The target is CutA, a divalent-cation tolerance protein from bacteria of the family Hyphomicrobiaceae. The site of interest spans two helical stretches and their adjoining loops, and the binder is a 113-residue nanobody. Every structure and every effect on binding described here is a computer prediction, not a measurement.

Target sequence, possibly one domain of the full protein: MTSQAEFVLVYTTAPELGVAEAIGVQLVEEGLAACVNVLPGMRSIYSWQGEVQRDDEVVALIKTRSALSDRVIDRIEELHPYDVPAAFVISTSGGSIEFLKWVGEQTGGAA

Starting nanobody: EVQLVESGGGVVQPGGSLRLSCVASRIGYKLKWMAWYRQTPGNQRDWLATITKNDLPFYADSVKGRFTVSRDNAKNTVYLQMNSLRPEDTALYYCRDITDKYWGQGTLVTVSS

Backbone model:
Amino acid sequence: MTSQAEFVLVYTTAPELGVAEAIGVQLVEEGLAACVNVLPGMRSIYSWQGEVQRDDEVVALIKTRSALSDRVIDRIEELHPYDVPAAFVISTSGGSIEFLKWVGEQTGGAA
Amino acid sequence: EVQLVESGGGVVQPGGSLRLSCVASRIGYKLKWMAWYRQTPGNQRDWLATITKNDLPFYADSVKGRFTVSRDNAKNTVYLQMNSLRPEDTALYYCRDITDKYWGQGTLVTVSS
């Protein structure tokens, strides 16, 4: 059974702190996100062209309305330095009533 | 093995202007997310400005209103327009490729009477 949360986190990564912060500022200024958490110190381990890679990266968690999630992903893809950035939606099953009301207000949605 | 090449540095009087340029040495290498930094002797490099691949600029408070970062995609060149220069702007100026983490060798700006 698929739960349809009104609010989501959009997960993305960035090569360095300043990139994540610049994307986050832009999303907040455009009303596409209420808040962006930027978490440095992430080690990315992945396979690329047959070789295991190890990069230092930054995680960005974007708090927004589910209705905006596609627009947020599109905007990340437009801004991001990578051609194919990691970006996907994490559903929520609930949250603090007053916090979620604030998220709605910051993103132009009904509370 | 991409080299970034800054140019446009020089000596200028206080209140003057300079425009710095940054290009990639390899033909066909596209500049995307680019930044400008400066460094005085004995100090870390200070961030000044960033321009995204979509031409959105961001500035350090110390230079906001005086410096403008821009790009010309046809020439694959990033610029830093520096106006109202002060003696404290004297430094070695670097461009940085944020996408692939390259640094230039720097161009010297000297602001003195």
């Amino acid at each position: 059974m698929t739960s349809q949360a009104e609010f989501v986190l959009v997960y993305t990564t960035a090569p360095e702190l300043g990139v994540a912060e610049a994307i986050g500022v832009q999303l907040v200024e455009e009303g596409l996100a209420a808040c962006v958490n930027v978490l440095p110190g992430m080690r990315s381990i992945y396979s690329w062209q047959g070789e295991v890679q190890r990069d230092d990266e930054v995680v960005a968690l974007i708090k927004t309305r589910s209705a905006l999630s596609d627009r947020v992903i599109d905007r990340i893809e437009e801004l991001h330095p990578y051609d194919v950035p990691a970006a996907f939606v994490i559903s929520t099953s609930g949250g603090s009533i007053e916090f979620l009301k604030w998220v709605g207000e910051q993103t132009g949605g009904a509370a | 093995e991409v080299q970034l090449v800054e140019s446009g540095g020089g000596v200028v009087q206080p209140g003057g202007s300079l425009r710095l340029s940054c290009v990639a040495s390899r033909i066909g290498y596209k500049l995307k997310w680019m930044a400008w930094y400066r460094q005085t002797p004995g100090n870390q490099r200070d961030w000044l400005a960033t321009i995204t691949k979509n031409d959105l600029p961001f500035y350090a408070d110390s230079v906001k209103g005086r410096f403008t970062v821009s790009r010309d995609n046809a020439k694959n060149t990033v610029y830093l327009q520096m106006n109202s220069l002060r003696p404290e702007d004297t430094a070695l100026y670097y461009c940085r490729d944020i996408t692939d983490k390259y640094w230039g060798q720097g161009t010297l700006v000297t602001v003195s009477s």

Residues are numbered sequentially along each chain, without an antibody numbering scheme. In the starting model, the nanobody's W33, in CDR1, rests on the target's V19, A22, I23, L79 and P81 and hydrogen bonds to the L79 backbone. Its neighbor K32 forms a salt bridge with the target's D83. Each mutant is made from the running best, which at first is this starting design.

## Mutant 1: positions 54 and 96

In the presence of N to Y at position 54 and R to Y at position 96, predicted binding appears diminished. The binder's N54, in CDR2, only grazes the target's E78 and L79, while R96, in CDR3, forms a salt bridge with E16. The mutant has no reliable pose. Losing the charge pair is a plausible cause, though the two replacements cannot be separated here.

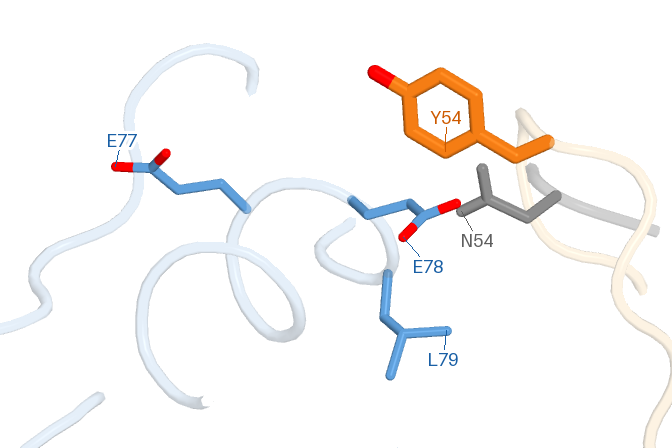
N to Y at position 54 beside E77, E78 and L79, with the old side chain in gray, the new one in orange and target residues in blue. Here and below, any dashes link polar atoms that lie close in one sampled model; the text follows the consensus of the predictions, so the two can differ.

## Mutant 2: positions 58 and 99

With the running best as the baseline, F to Y at position 58 plus T to I at position 99 lowers predicted affinity. The binder's F58, in CDR2, lies against the target's A22 and V25, and T99, in CDR3, against P81. Tyrosine brings a hydroxyl to a nonpolar patch and isoleucine removes one near a loop, but without a dependable pose neither can be singled out.

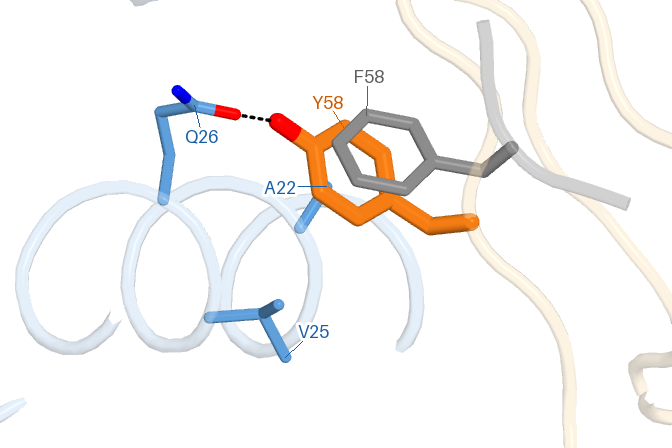
F to Y at position 58, with target residues A22, V25 and Q26.

## Mutant 3: position 96

When R to L at position 96 is applied, binding is expected to weaken. Leucine cannot reproduce arginine's salt bridge to the target's E16, and the complex becomes uncertain. This replacement comes alone, so together with the earlier tyrosine it suggests that the position needs its positive charge.

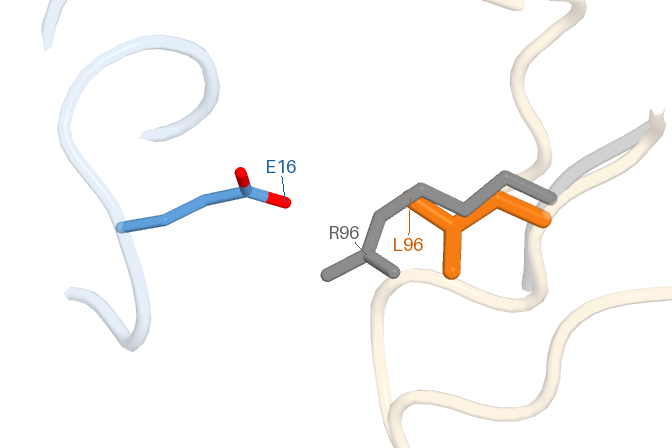
R to L at position 96, with target residue E16.

## Mutant 4: positions 54 and 58

After N to T at position 54 and F to R at position 58, the computed affinity is lower. No clear binding mode emerges. Arginine may be a poor partner for the target's nonpolar A22 and V25, though threonine near E78 and L79 could also contribute.

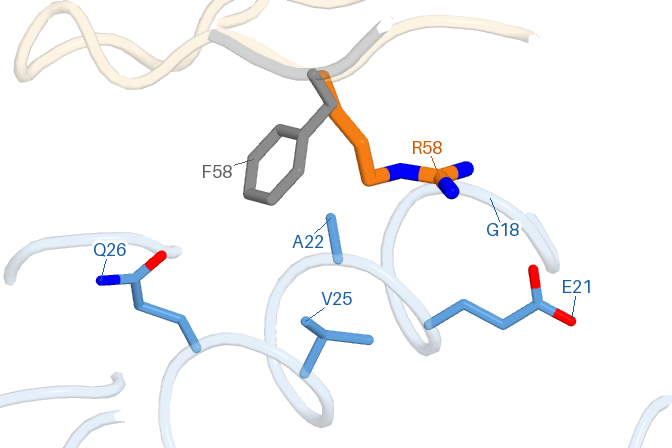
F to R at position 58, with target residues G18, E21, A22, V25 and Q26.

## Mutant 5: positions 54 and 99

The variant with N to L at position 54 and T to N at position 99 is predicted to bind better than the running best. Leucine settles against the target's E78 and L79, which asparagine hardly reached. The new N99 stays against P81 and adds a hydrogen bond to its backbone, a natural role for a side-chain amide. Either or both could explain the gain, and both carry forward in the new running best.

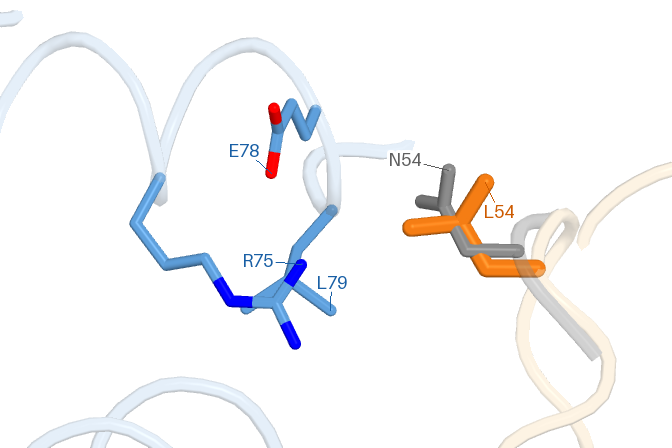
N to L at position 54, with target residues R75, E78 and L79.

## Mutant 6: positions 54 and 99

With L to N at position 54 and N to I at position 99, modelled binding deteriorates sharply. The first replacement restores the residue that scarcely met the target's E78 and L79. The second leaves no side-chain donor for the P81 backbone. The mutant has no trustworthy pose, consistent with those recent contacts mattering.

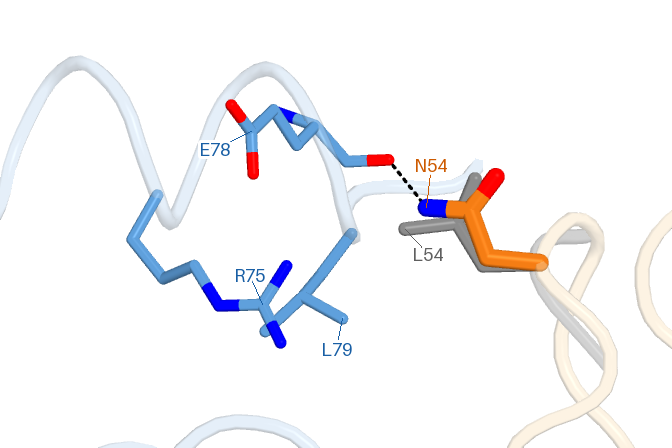
L to N at position 54, with target residues R75, E78 and L79.

## Mutant 7: positions 58 and 98

In the presence of F to M at position 58 and I to T at position 98, predicted binding appears greatly diminished. The binder's I98, in CDR3, normally leans on the target's E16 and V19, and threonine offers less nonpolar surface there. Methionine puts a flexible chain in place of the ring beside A22 and V25. The pose is unresolved, as is each replacement's share of the loss.

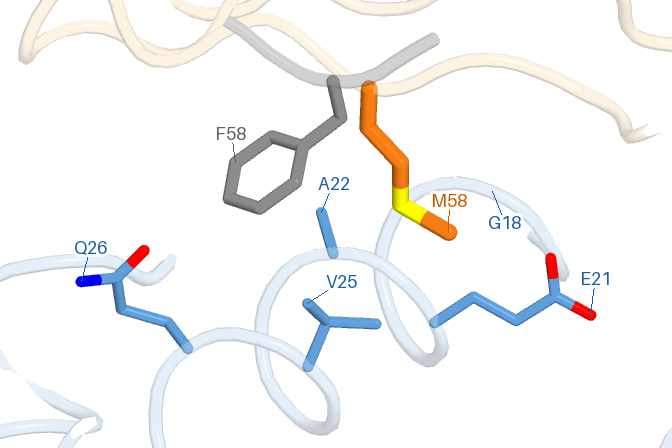
F to M at position 58, with target residues G18, E21, A22, V25 and Q26.

## Mutant 8: position 58

Relative to the running best, F to G at position 58 lowers computed affinity. With no side chain, the position loses its hold on the target's A22 and V25. Meanwhile, the binder's framework residue W47 reaches G18 and E21, and I98 reaches P81. Removing the ring seems to let other residues approach, though not enough to make up for it.

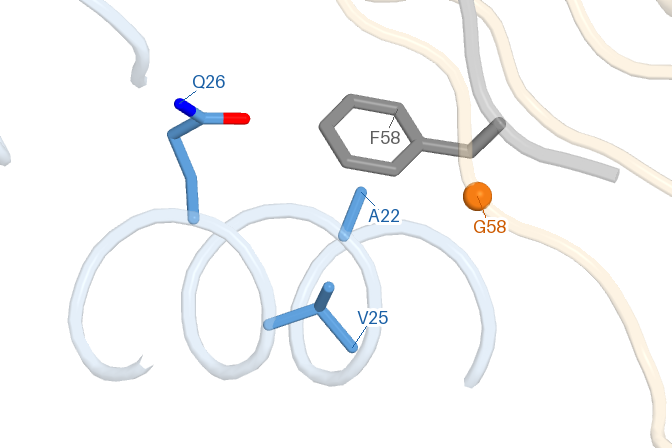
F to G at position 58, with target residues A22, V25 and Q26.

## Mutant 9: positions 54 and 98

When L to N at position 54 and I to R at position 98 are applied, binding is expected to weaken severely. Arginine might seem a match for the target's E16, but it also replaces a compact nonpolar partner for V19. Leucine's fit against E78 and L79 is given up at the same time, and no credible pose is available to separate the effects.

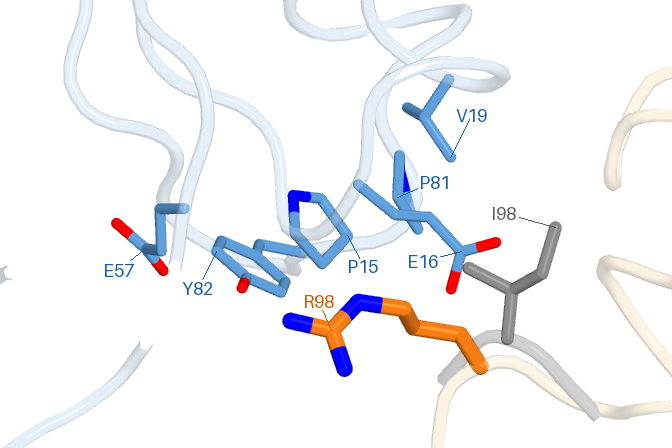
I to R at position 98, laid onto the earlier design's pose, with target residues P15, E16, V19, E57, P81 and Y82.

## Mutant 10: positions 53 and 98

After K to I at position 53 and I to H at position 98, predicted affinity is much lower. The binder's K53, in CDR2, lies along the target's L79 and hydrogen bonds to the H80 backbone. Isoleucine has no side-chain donor, and histidine brings a polar ring toward V19. Either could be disruptive, and the mutant's placement is uncertain.

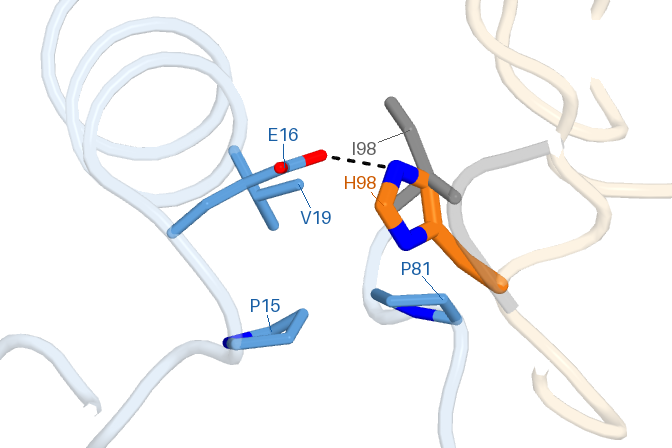
I to H at position 98, with target residues P15, E16, V19 and P81.

## Mutant 11: positions 53 and 99

The variant with K to P at position 53 and N to T at position 99 fares far worse than the running best in the prediction. Both original residues hydrogen bond to the target's backbone, at H80 and P81 respectively. Proline cannot donate such a bond and may distort CDR2, while threonine made none in the starting design. No reliable pose is found.

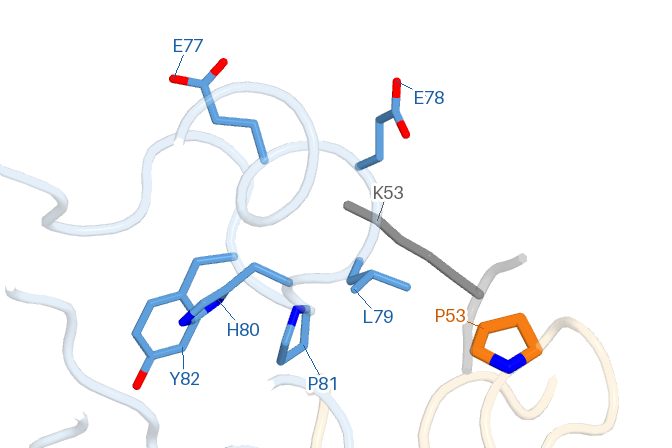
K to P at position 53, with target residues E77, E78, L79, H80, P81 and Y82.

## Mutant 12: position 58

With F to V at position 58, modelled binding improves greatly. Valine keeps the contact with the target's A22, though not V25. The binder's W47 now meets G18 and E21, and T50 also meets G18.

Glycine let W47 in too, but made no steady contact of its own. The likely lesson is that a small nonpolar side chain leaves room for its neighbors while still touching the helix. V58 joins the running best.

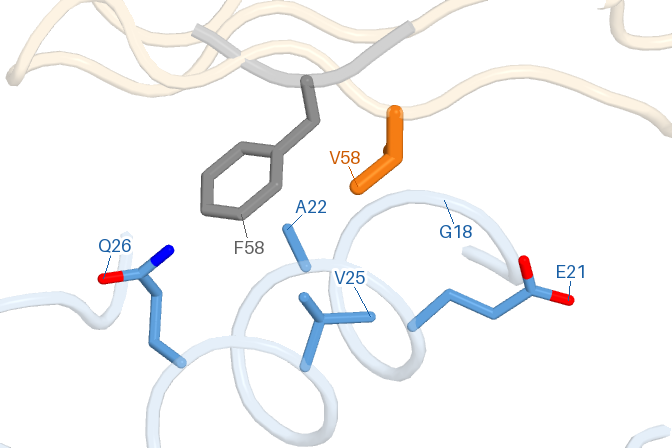
F to V at position 58, with target residues G18, E21, A22, V25 and Q26.

## Mutant 13: positions 54 and 59

In the presence of L to I at position 54 and Y to S at position 59, predicted binding appears essentially unaffected. Isoleucine rests on the target's L79 as leucine does, and serine gives up only the faint contact that Y59, in CDR2, had with E21. The binder's W33 picks up I23, while R96 and I98 lose packing against E16. These shifts may roughly cancel, and neither replacement is kept.

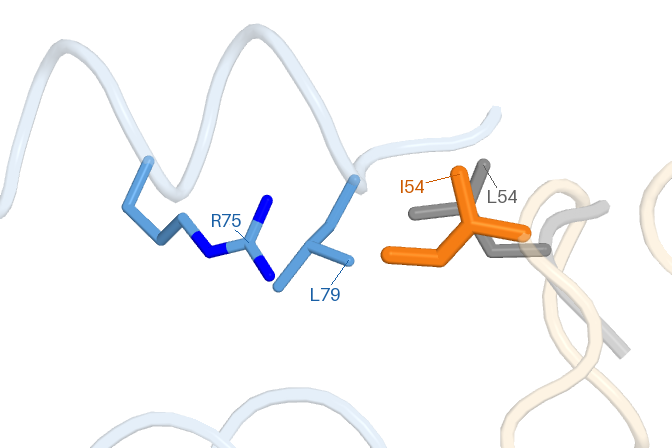
L to I at position 54, with target residues R75 and L79.

## Mutant 14: positions 52 and 99

Against the running best, T to I at position 52 plus N to D at position 99 lowers computed affinity substantially. The binder's T52, in CDR2, only brushes the target's A22, whereas isoleucine reaches L79. Aspartate lacks asparagine's donor group, and position 99 loses its bond to the P81 backbone.

The binder's Y37 gains a hydrogen bond to the G18 backbone and W47 meets A22 and V25. However, W33 loses V19, A22 and its bond to L79. Dislodging this central tryptophan probably outweighs the new contacts, whichever replacement causes it.

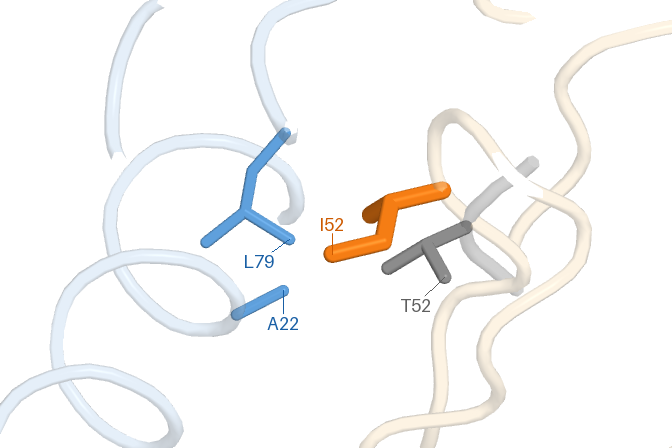
T to I at position 52, with target residues A22 and L79.

## Mutant 15: position 98

When I to H at position 98 is applied alone, binding is expected to weaken greatly. Histidine still touches the target's V19 and P81, and trades E16 for P15. Elsewhere, the binder's W33 loses A22, T50 loses G18, and R96 loses its packing on E16. The flat, polar ring apparently fits less well than isoleucine and loosens the surrounding interface.

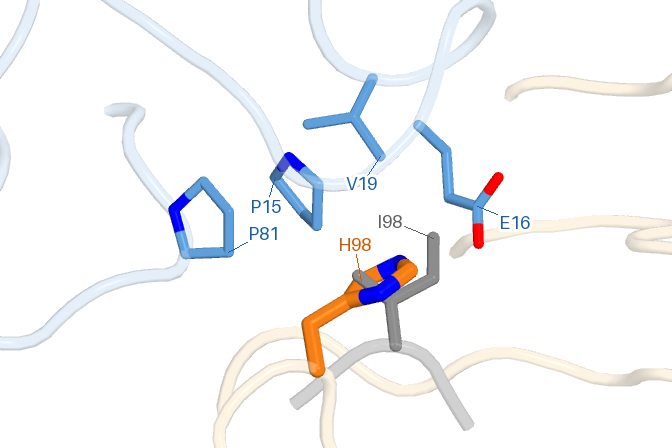
I to H at position 98, with target residues P15, E16, V19 and P81.

## Mutant 16: positions 54 and 56

After L to E at position 54 and L to F at position 56, predicted affinity is much higher. Glutamate keeps the contact with the target's L79 and adds a salt bridge to R75, despite sitting near the like charge of E78. At position 56, also in CDR2, leucine touched Q26, while phenylalanine's broader ring covers V25, Q26 and E29. The binder's W33 gains I23 as well. Neither replacement is tested alone, so the credit stays with the pair, and both are kept.

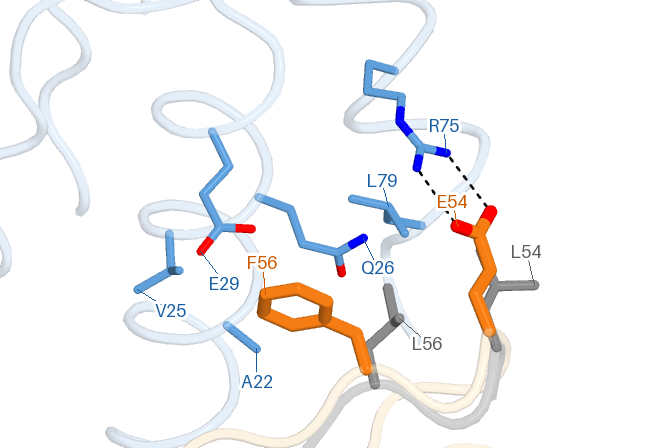
L to F at position 56 and L to E at position 54, with target residues A22, V25, Q26, E29, R75 and L79.

## What this target wants

Mutant 16 is the best design overall, with a confidently modelled interface and far better predicted binding than the start. It differs from the starting nanobody by E54, F56, V58 and N99.

Final nanobody: EVQLVESGGGVVQPGGSLRLSCVASRIGYKLKWMAWYRQTPGNQRDWLATITKEDFPVYADSVKGRFTVSRDNAKNTVYLQMNSLRPEDTALYYCRDINDKYWGQGTLVTVSS

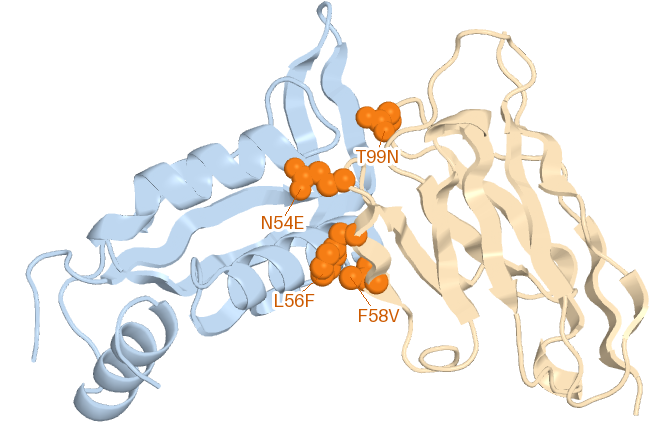
The whole final complex, with the target in pale blue, the binder in pale orange and side chains that differ from the start as orange spheres.

The predictions favor a nonpolar center. The binder's W33, never itself replaced, covers the target's V19, A22, I23, L79 and P81, with isoleucine at position 98 alongside. Position 58 does best with a small nonpolar side chain against A22 and V25, which seems to let W47 and T50 approach G18. An aromatic ring at position 56 extends coverage along that helix.

Around this center, the predictions favor well-matched polar partners. The binder's R96 pairs with the target's E16, which also accepts a hydrogen bond from Y37. E54 pairs with R75 while resting on L79. K53 donates hydrogen bonds to the backbone of E78 and H80, and N99 to that of P81.

The predictions argue against leucine in place of R96, glycine or a bulky residue at position 58, and histidine at position 98. On evidence from paired replacements only, they also disfavor other polar residues at position 98, removing the donors at positions 53 and 99, and changes that pull W33 from its seat.